Mutating an antibody Fv against a DUF1883 domain-containing protein

The target is a DUF1883 domain-containing protein from Achromobacter sp. AONIH1: MDFLHKREYLHEGDVVVVDCSHRCNIWVTNDTNFSNYKNGRQYRGYGGGYTQLPARIPIPSTGYWNITLDLGGGSANIRHSIQILKA

The starting Fv, with its heavy chain (HC) and light chain (LC) each numbered sequentially: VH: QVQLQESGPGLVKPSETLSLTCTVSGYSDTDNVYDGWIRQPPGKGLEWIGSIQANGRAYYNPSLKTRVTISVDTSKNQFSLKLSSVTAADTAVYYCARAHLHQENGELSSGIDFDIWGQGTMVTVSS VL: QSALTQPPSASGSPGQSVTISCTGTSSNIGGYDFVSWYQQHPGKAPKLMIYEVSKRPSGVPDRFSGSKSGNTASLTVSGLQAEDEADYYCSSLGDGRTVVFGGGTKLTVL

Structure prediction before any mutation:
């Protein structure tokens, strides 16, 4: 599965801001749900699909979070940015 | 209200490619949806063919995977099915359908449950 | 051959309850909490009746209920009415975000 992934330690109230040159699904998940995503199992997470970018995804609790950009497969050169706005 | 409508030829010759389009009309939000194709041979049950998200990621029934392509054109509010090398076994009513991801406490689930269906279109594979 | 096994038929009298089973494996029903049930009247498209094992979409009466234990999901229709006569299909999420359907159950209201 073709995706971009960044694991970050974040705090409650931080906001993940994602921009992308192509439409993508953006998931912010804990470690368990990221593992489920990778293995094609049921998962839950924050974010999803966005018709308007940049996407702004509030972090609900302090801890490690996985920011995943699901690229839909096939696109070669996708420009993206992931920024963290601290609370 | 969102509505789905299948379109395409009702008769396809053996060995050719079955090609269908689903047009999404009415108030539509493409965030967090899976658009899918399901077929039903006469007198038989439902068979999932595949699903696609707006970013182009598709998932296919393993038994059909080598013959199936599903595509999305968000600018036209359409998604499509191509099924190659058809035989009489591919004769069925073909449905397009949409699944919305469900949200609880700000968190989305990855499940696929089709809550909006087209009326279906009969496709016969015959010489 | 369907990935999920349902009885081919079920029946009950008006006002009674009927339960339709749907048996899969750990790769679908047992491994996920994404079981759906669809009702299909003759000549019509399927209608979603239950999602996520036990939840009802808006407009579906509470006499339709769902549950799951291990690899088996169940749809219970209580207070049977004539309009409940239809085909019923279970569906589950499978590995790799595939979707699998049961073979269907024809429910007859006697």
């Amino acid at each position: 599965m073709d995706f971009l992934h960044k694991r970050e330690y974040l705090h409650e109230g931080d906001v993940v801001v994602v921009d992308c040159s192509h439409r993508c699904n953006i998931w912010v998940t804990n470690d368990t749900n990221f593992s489920n995503y990778k293995n094609g199992r049921q998962y839950r997470g924050y974010g999803g699909g966005y018709t308007q970018l940049p996407a702004r995804i509030p972090i609900p609790s302090t801890g490690y979070w996985n920011i995943t950009l699901d690229l839909g497969g096939g696109s070669a050169n996708i420009r993206h940015s992931i920024q963290i706005l601290k609370a | 209200q969102v509505q789905l409508q299948e379109s395409g030829p009702g008769l396809v010759k053996p060995s050719e490619t079955l090609s269908l389009t689903c047009t999404v009309s009415g108030y539509s939000d493409t965030d967090n949806v899976y658009d899918g194709w399901i077929r039903q041979p006469p007198g038989k049950g439902l068979e999932w063919i595949g699903s696609i998200q707006a970013n182009g990621r598709a998932y296919y029934n393993p038994s059909l995977k080598t013959r199936v392509t599903i595509s999305v054109d968000t600018s036209k509010n359409q998604f499509s099915l191509k099924l190659s090398s058809v035989t009489a076994a591919d004769t069925a009513v073909y449905y397009c359908a949409r699944a919305h991801l469900h949200q609880e406490n700000g968190e989305l689930s990855s499940g696929i449950d089709f809550d909006i269906w087209g009326q279906g279109t009969m496709v016969t594979v015959s010489s | 051959q369907s990935a999920l096994t349902q009885p081919p038929s079920a029946s009950g009298s008006p006002g009674q309850s009927v339960t339709i089973s749907c048996t899969g494996t750990s790769s679908n029903i047992g491994g996920y909490d994404f079981v759906s049930w669809y009702q299909q009247h003759p000549g019509k498209a399927p209608k979603l009746m239950i999602y996520e094992v036990s939840k009802r979409p808006s407009g579906v009466p509470d006499r339709f209920s769902g549950s799951k234990s291990g690899n088996t999901a169940s749809l219970t229709v209580s207070g049977l009415q004539a309009e409940d006569e239809a085909d019923y299909y279970c569906s589950s999420l499978g590995d790799g975000r595939t979707v699998v359907f049961g073979g269907g159950t024809k429910l007859t209201v006697l």

All structures and changes in binding described here were predicted by computation, not measured.

The first mutant was HC T30→D/LC D95→S. HC T30, in CDR-H1, made a backbone hydrogen bond to target R23, and LC D95, in CDR-L3, grazed target G40. Engineered into the starting design, the pair was predicted to preserve binding. HC D30 only brushed target T51, and hydrogen bonds gained and lost elsewhere may have cancelled out. The starting design remained the incumbent, the best so far and the parent of the next mutant.

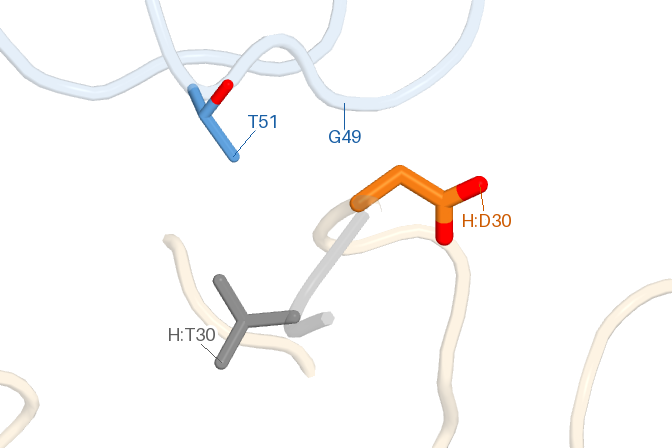
HC T30→D near target G49 and T51, with the old side chain gray, the new one orange and target residues blue. Throughout, dashed lines are the polar contacts of just the one model drawn; the text counts only contacts that most of the models share.

HC E104→W/LC R97→Y replaced two charged residues with aromatics. HC E104 formed a salt bridge with target R44, while LC R97 lay against target Y43 and hydrogen-bonded to the backbone of target Y37. The mutant's predicted grip loosened, and it could not be placed reliably on the target. Lost polar contacts or added bulk at either site could have been responsible.

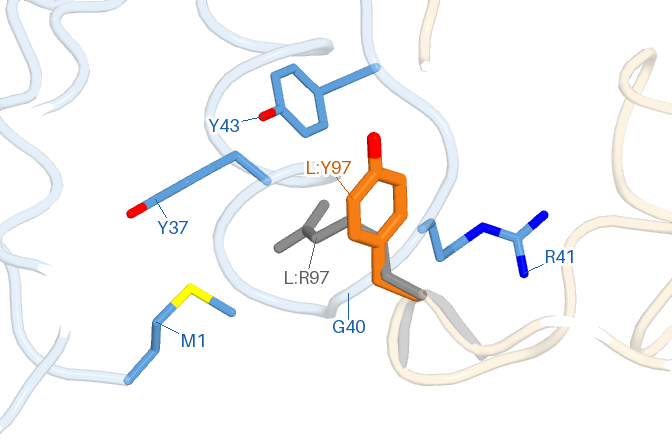
LC R97→Y with target Y37, G40, R41 and Y43.

LC D33→N removed a charge from a CDR-L1 residue whose backbone hydrogen-bonded to target Q42. Computed engagement was comparable to the incumbent's, and the mutation was not kept. The bond survived, as expected of a contact made through the main chain.

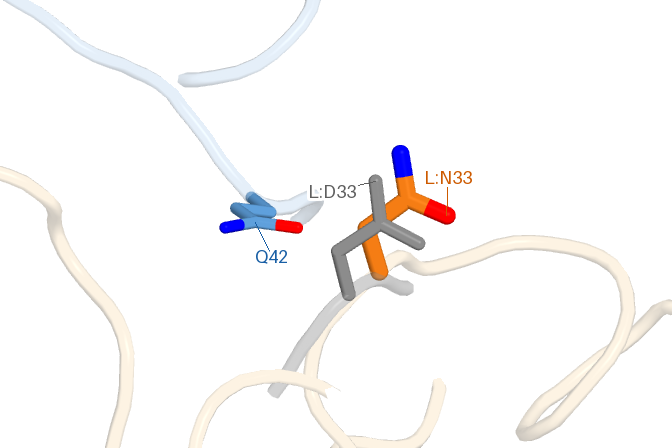
LC D33→N beside target Q42.

HC S110→F/LC D33→N paired that mutation with one in CDR-H3, where HC S110 nestled against target Y43 and hydrogen-bonded to its backbone, including a bond between the two main chains. The predicted outcome was a loss of engagement, with no dependable binding geometry. Since LC D33→N alone had been neutral, the phenylalanine was the likely cause.

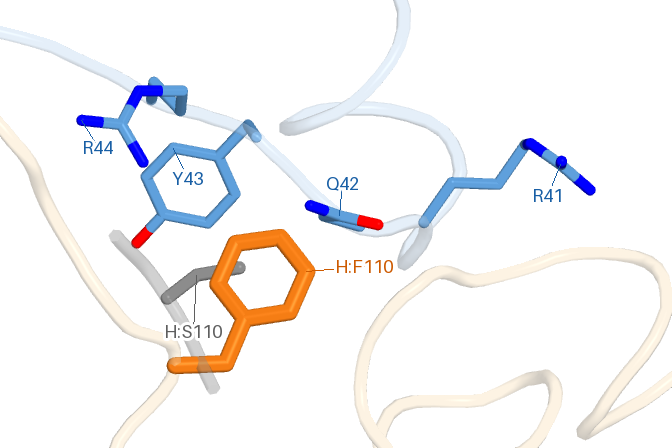
HC S110→F with target R41, Q42, Y43 and R44.

HC S110→M put a flexible side chain at the same spot against target Y43. Relative to the incumbent, modelled binding deteriorated, again without a trustworthy structure. Methionine, like phenylalanine, is larger than serine and lacks its hydroxyl, suggesting a tight, polar site.

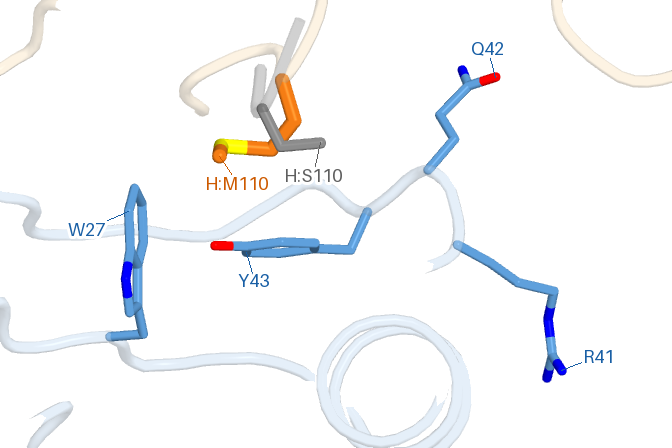
HC S110→M with target W27, Q42 and Y43.

In HC G56→F/LC D95→S, both original residues made only glancing contact, HC G56 in CDR-H2 with target G72 and LC D95 with target G40. Together the mutations were predicted to tighten binding, and this mutant became the incumbent. HC F56 packed against target L71 and G72, while LC S95 made no lasting contact. Elsewhere, several contacts with target R23 and D70 were lost, and target R44 gained a salt bridge to LC E52, though it also neared the like-charged LC K55. Burial of the new ring plausibly drove the gain, but neither mutation was tested alone.

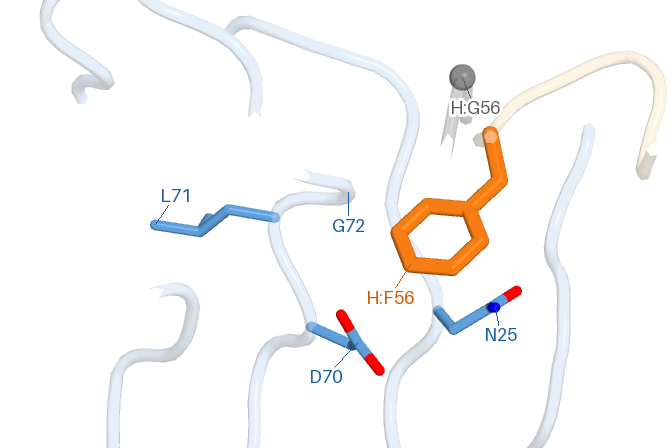
HC G56→F with target N25, D70, L71 and G72.

HC D31→G/HC N55→G removed two side chains, the first hydrogen-bonded to target T51 and the second resting on target R23. The modelled grip tightened, and both mutations were carried forward. The glycines only skimmed the target, so new contacts did not explain the result. Less crowding or greater backbone freedom at either position may have helped.

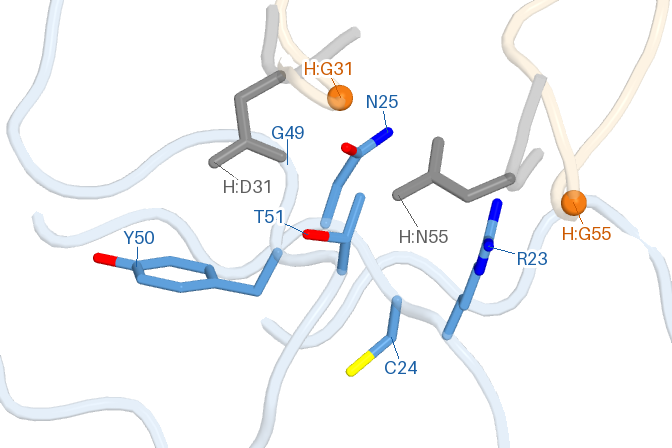
HC D31→G/HC N55→G with target R23, N25, G49 and T51.

HC E107→D shortened a CDR-H3 residue that lay along target R44, G45 and Y46 and formed a salt bridge with that arginine. Predicted engagement fell far below the incumbent's, and no reliable complex emerged. Aspartate holds the same charge closer to the backbone, perhaps forcing it into a spot suited to the nonpolar stem of glutamate.

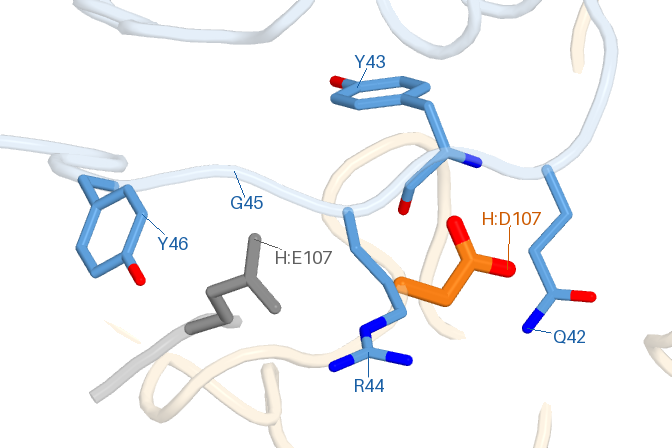
HC E107→D with target R44, G45 and Y46.

HC L108→G stripped the side chain from the next residue, which packed on target W27 and shared a main-chain hydrogen bond with target G45. The computed outcome was a large loss, with no credible placement on the target. Glycine probably left the tryptophan uncovered and made the loop more mobile.

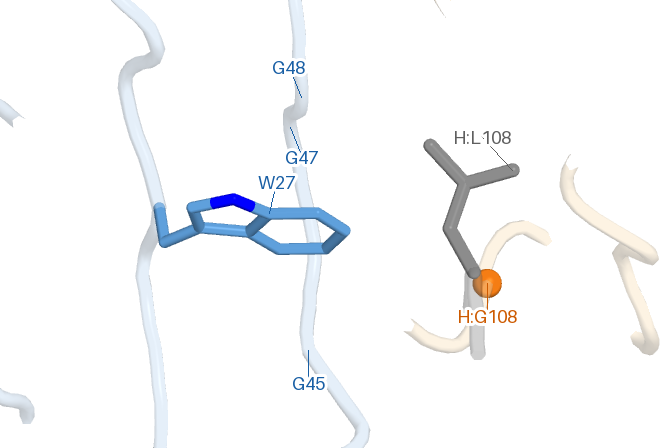
HC L108→G with target W27 and G45.

HC G55→A added a methyl group where the incumbent just brushed target R23. Binding was predicted to deteriorate. The alanine packed against target C24, but an extra contact need not be favorable: this part of CDR-H2 may prefer the close approach or backbone angles that glycine allows.

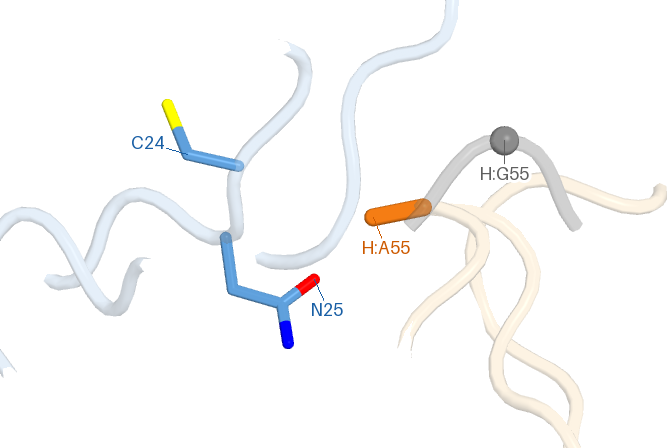
HC G55→A beside target C24 and N25.

LC G31→P changed a CDR-L1 residue that by then had no consistent contact with the target. Introduced into the incumbent, it tightened predicted binding and was kept. The proline made no stable contact either, and LC Y32 lost its packing on target Q42. The contacts left the gain unexplained, though proline may have stiffened the loop in a useful shape.

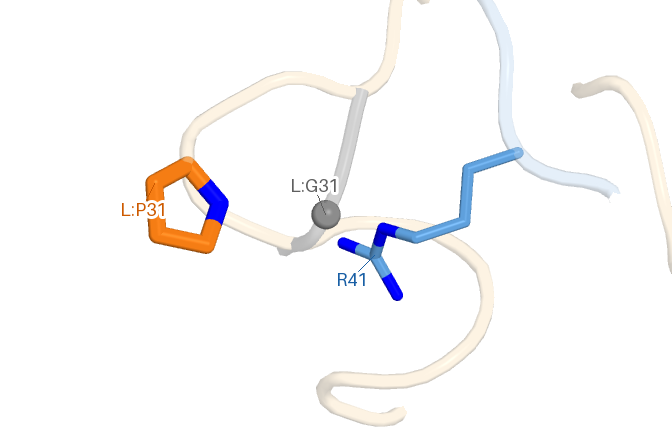
LC G31→P near target R41.

HC R57→P placed a proline in CDR-H2, where the arginine lay against target G72 and hydrogen-bonded to its backbone. The computed grip loosened. HC P57 touched target G74 instead, and HC A54 and HC Y59 gained hydrogen bonds to target R23 and G72, respectively. These apparently did not offset losing the arginine or constraining the backbone.

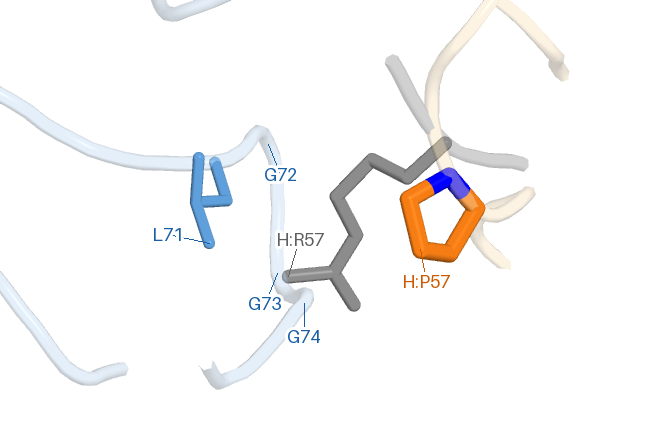
HC R57→P with target G72, G73 and G74.

HC D29→L/HC F56→K altered an aspartate with no regular target contact and the ring that now covered target N25, D70, L71 and G72. Modelled engagement was sharply reduced, and the complex could not be predicted with confidence. Replacing a well-packed ring with a charged chain was the likelier cause, even with target D70 nearby, although the leucine could have contributed.

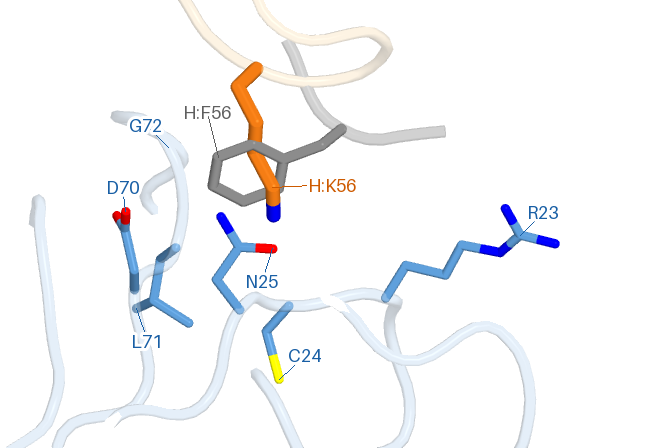
HC F56→K with target N25, D70, L71 and G72.

HC G111→E added a side chain to a CDR-H3 glycine that lightly touched target Q42. The predicted outcome was an improvement, giving a new incumbent. HC E111 hydrogen-bonded to target Q42 through its backbone, so the benefit may have come from loop conformation more than from charge.

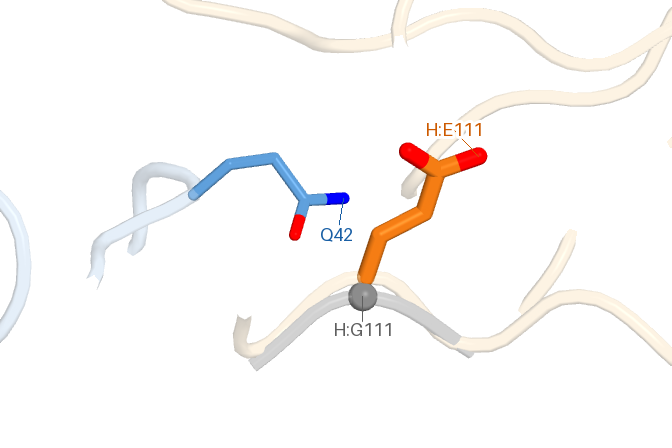
HC G111→E beside target Q42.

HC N105→G trimmed a CDR-H3 residue that grazed target Y46. Computed binding was essentially unchanged, and the incumbent stood. The glycine kept that faint contact, suggesting the side chain mattered little. New CDR-L1 contacts, including a salt bridge from LC D33 to target R41, brought no net benefit.

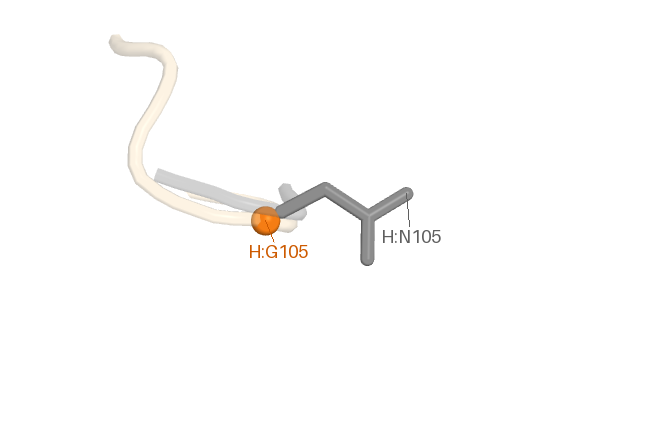
HC N105→G, with no target residue close enough to be drawn.

HC S110→D put a charge on the serine site, which now hydrogen-bonded to target Q42 as well as the backbone of target Y43. In the incumbent, this mutation was predicted to loosen binding. The aspartate kept the main-chain pairing, bonded to the target Y43 side chain and touched target W27, but lost the serine's other hydrogen bonds. As with phenylalanine and methionine, the site seemed to tolerate a larger substitute poorly.

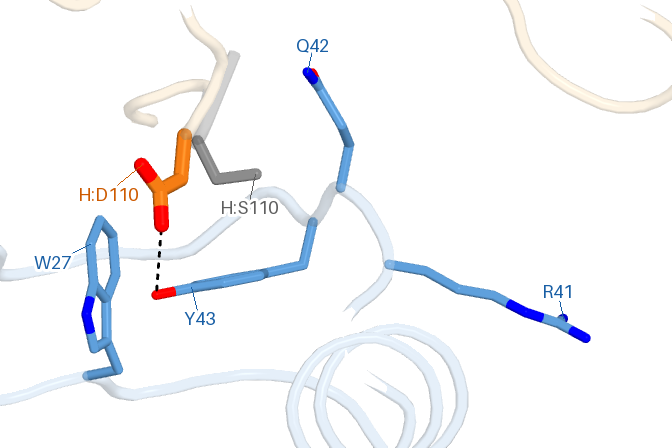
HC S110→D with target W27, Q42 and Y43.

HC D29→E/HC E107→A changed a residue grazing target T51 and the glutamate that still packed along target R44, G45 and Y46, though no longer with a salt bridge. The predicted grip neither tightened nor loosened, and the pair was not kept. HC E29 made no persistent contact, HC A107 still packed on target Y46, and LC D33 gained a salt bridge to target R41. This suggested that aspartate at HC 107 had suffered from a misplaced charge more than from shortness.

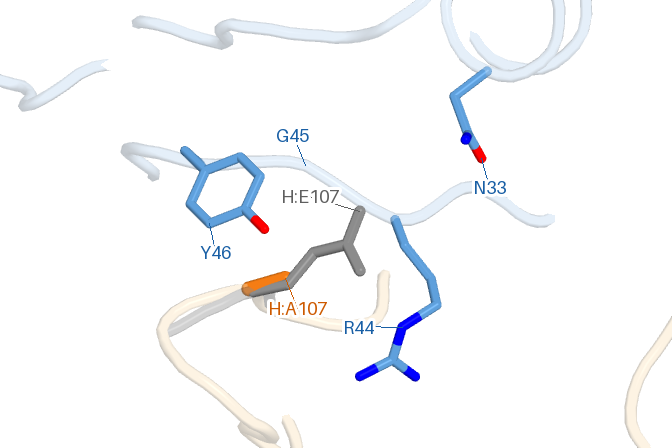
HC E107→A with target R44, G45 and Y46.

HC L108→Y enlarged the residue that packed on target W27 and paired with the backbone of target G45. Modelled engagement improved, and the mutation was adopted. Tyrosine kept both interactions, while HC L101 also packed on the tryptophan and HC N32 gained a hydrogen bond to the backbone of target G47. With glycine far worse and tyrosine better than leucine, the site appeared to reward a broad surface against target W27.

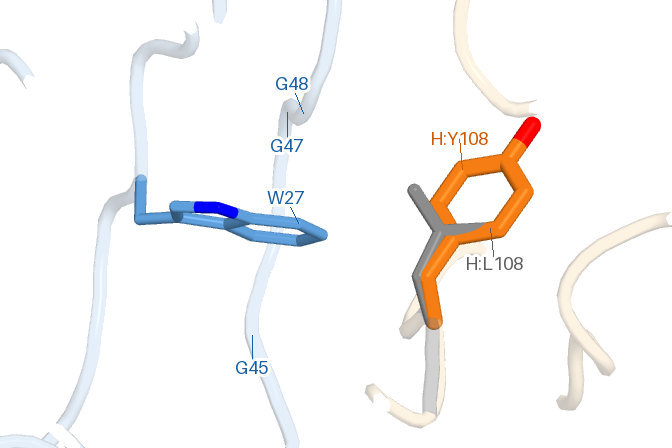
HC L108→Y with target W27, G45, G47 and G48.

That mutant was the best overall, with a confidently modelled interface and far better predicted binding than the starting design. It carried HC D31→G/N55→G/G56→F/L108→Y/G111→E and LC G31→P/D95→S.

Its sequence was: VH: QVQLQESGPGLVKPSETLSLTCTVSGYSDTGNVYDGWIRQPPGKGLEWIGSIQAGFRAYYNPSLKTRVTISVDTSKNQFSLKLSSVTAADTAVYYCARAHLHQENGEYSSEIDFDIWGQGTMVTVSS VL: QSALTQPPSASGSPGQSVTISCTGTSSNIGPYDFVSWYQQHPGKAPKLMIYEVSKRPSGVPDRFSGSKSGNTASLTVSGLQAEDEADYYCSSLGSGRTVVFGGGTKLTVL

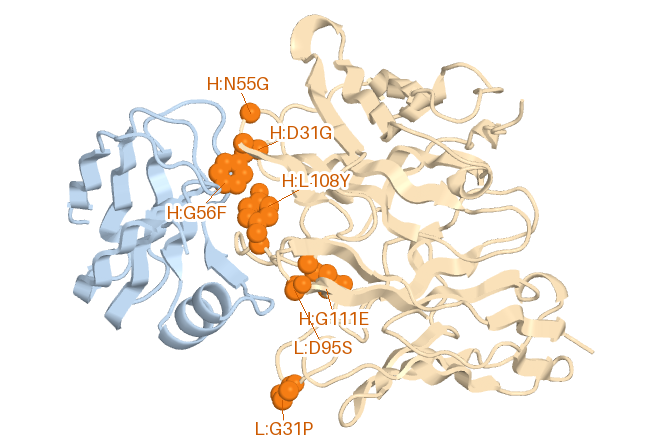
The final complex, with the target pale blue, the binder pale orange and side chains that differ from the start as orange spheres.

The predictions favored a binder whose CDR-H3 ran along target Q42 to Y46, secured largely by backbone hydrogen bonds. That called for a small serine at HC 110 against target Y43, a large, preferably aromatic side chain at HC 108 on target W27, and glutamate over glycine at HC 111. In CDR-H2, they favored phenylalanine at HC 56 over the target patch around N25 and L71, flanked by glycine at HC 55 and arginine at HC 57. The light chain supported these sites with LC F34 and L93 on target Q42 and LC E52 opposite target R44, and proline at LC 31 helped without steady contact.

The predictions disfavored bulk or negative charge at HC 110, aspartate at HC 107, glycine at HC 108, alanine at HC 55, proline at HC 57 and probably lysine at HC 56. Extra salt bridges to target R41 came with no computed gain, so close fit and loop shape appeared to matter more than added charge pairs.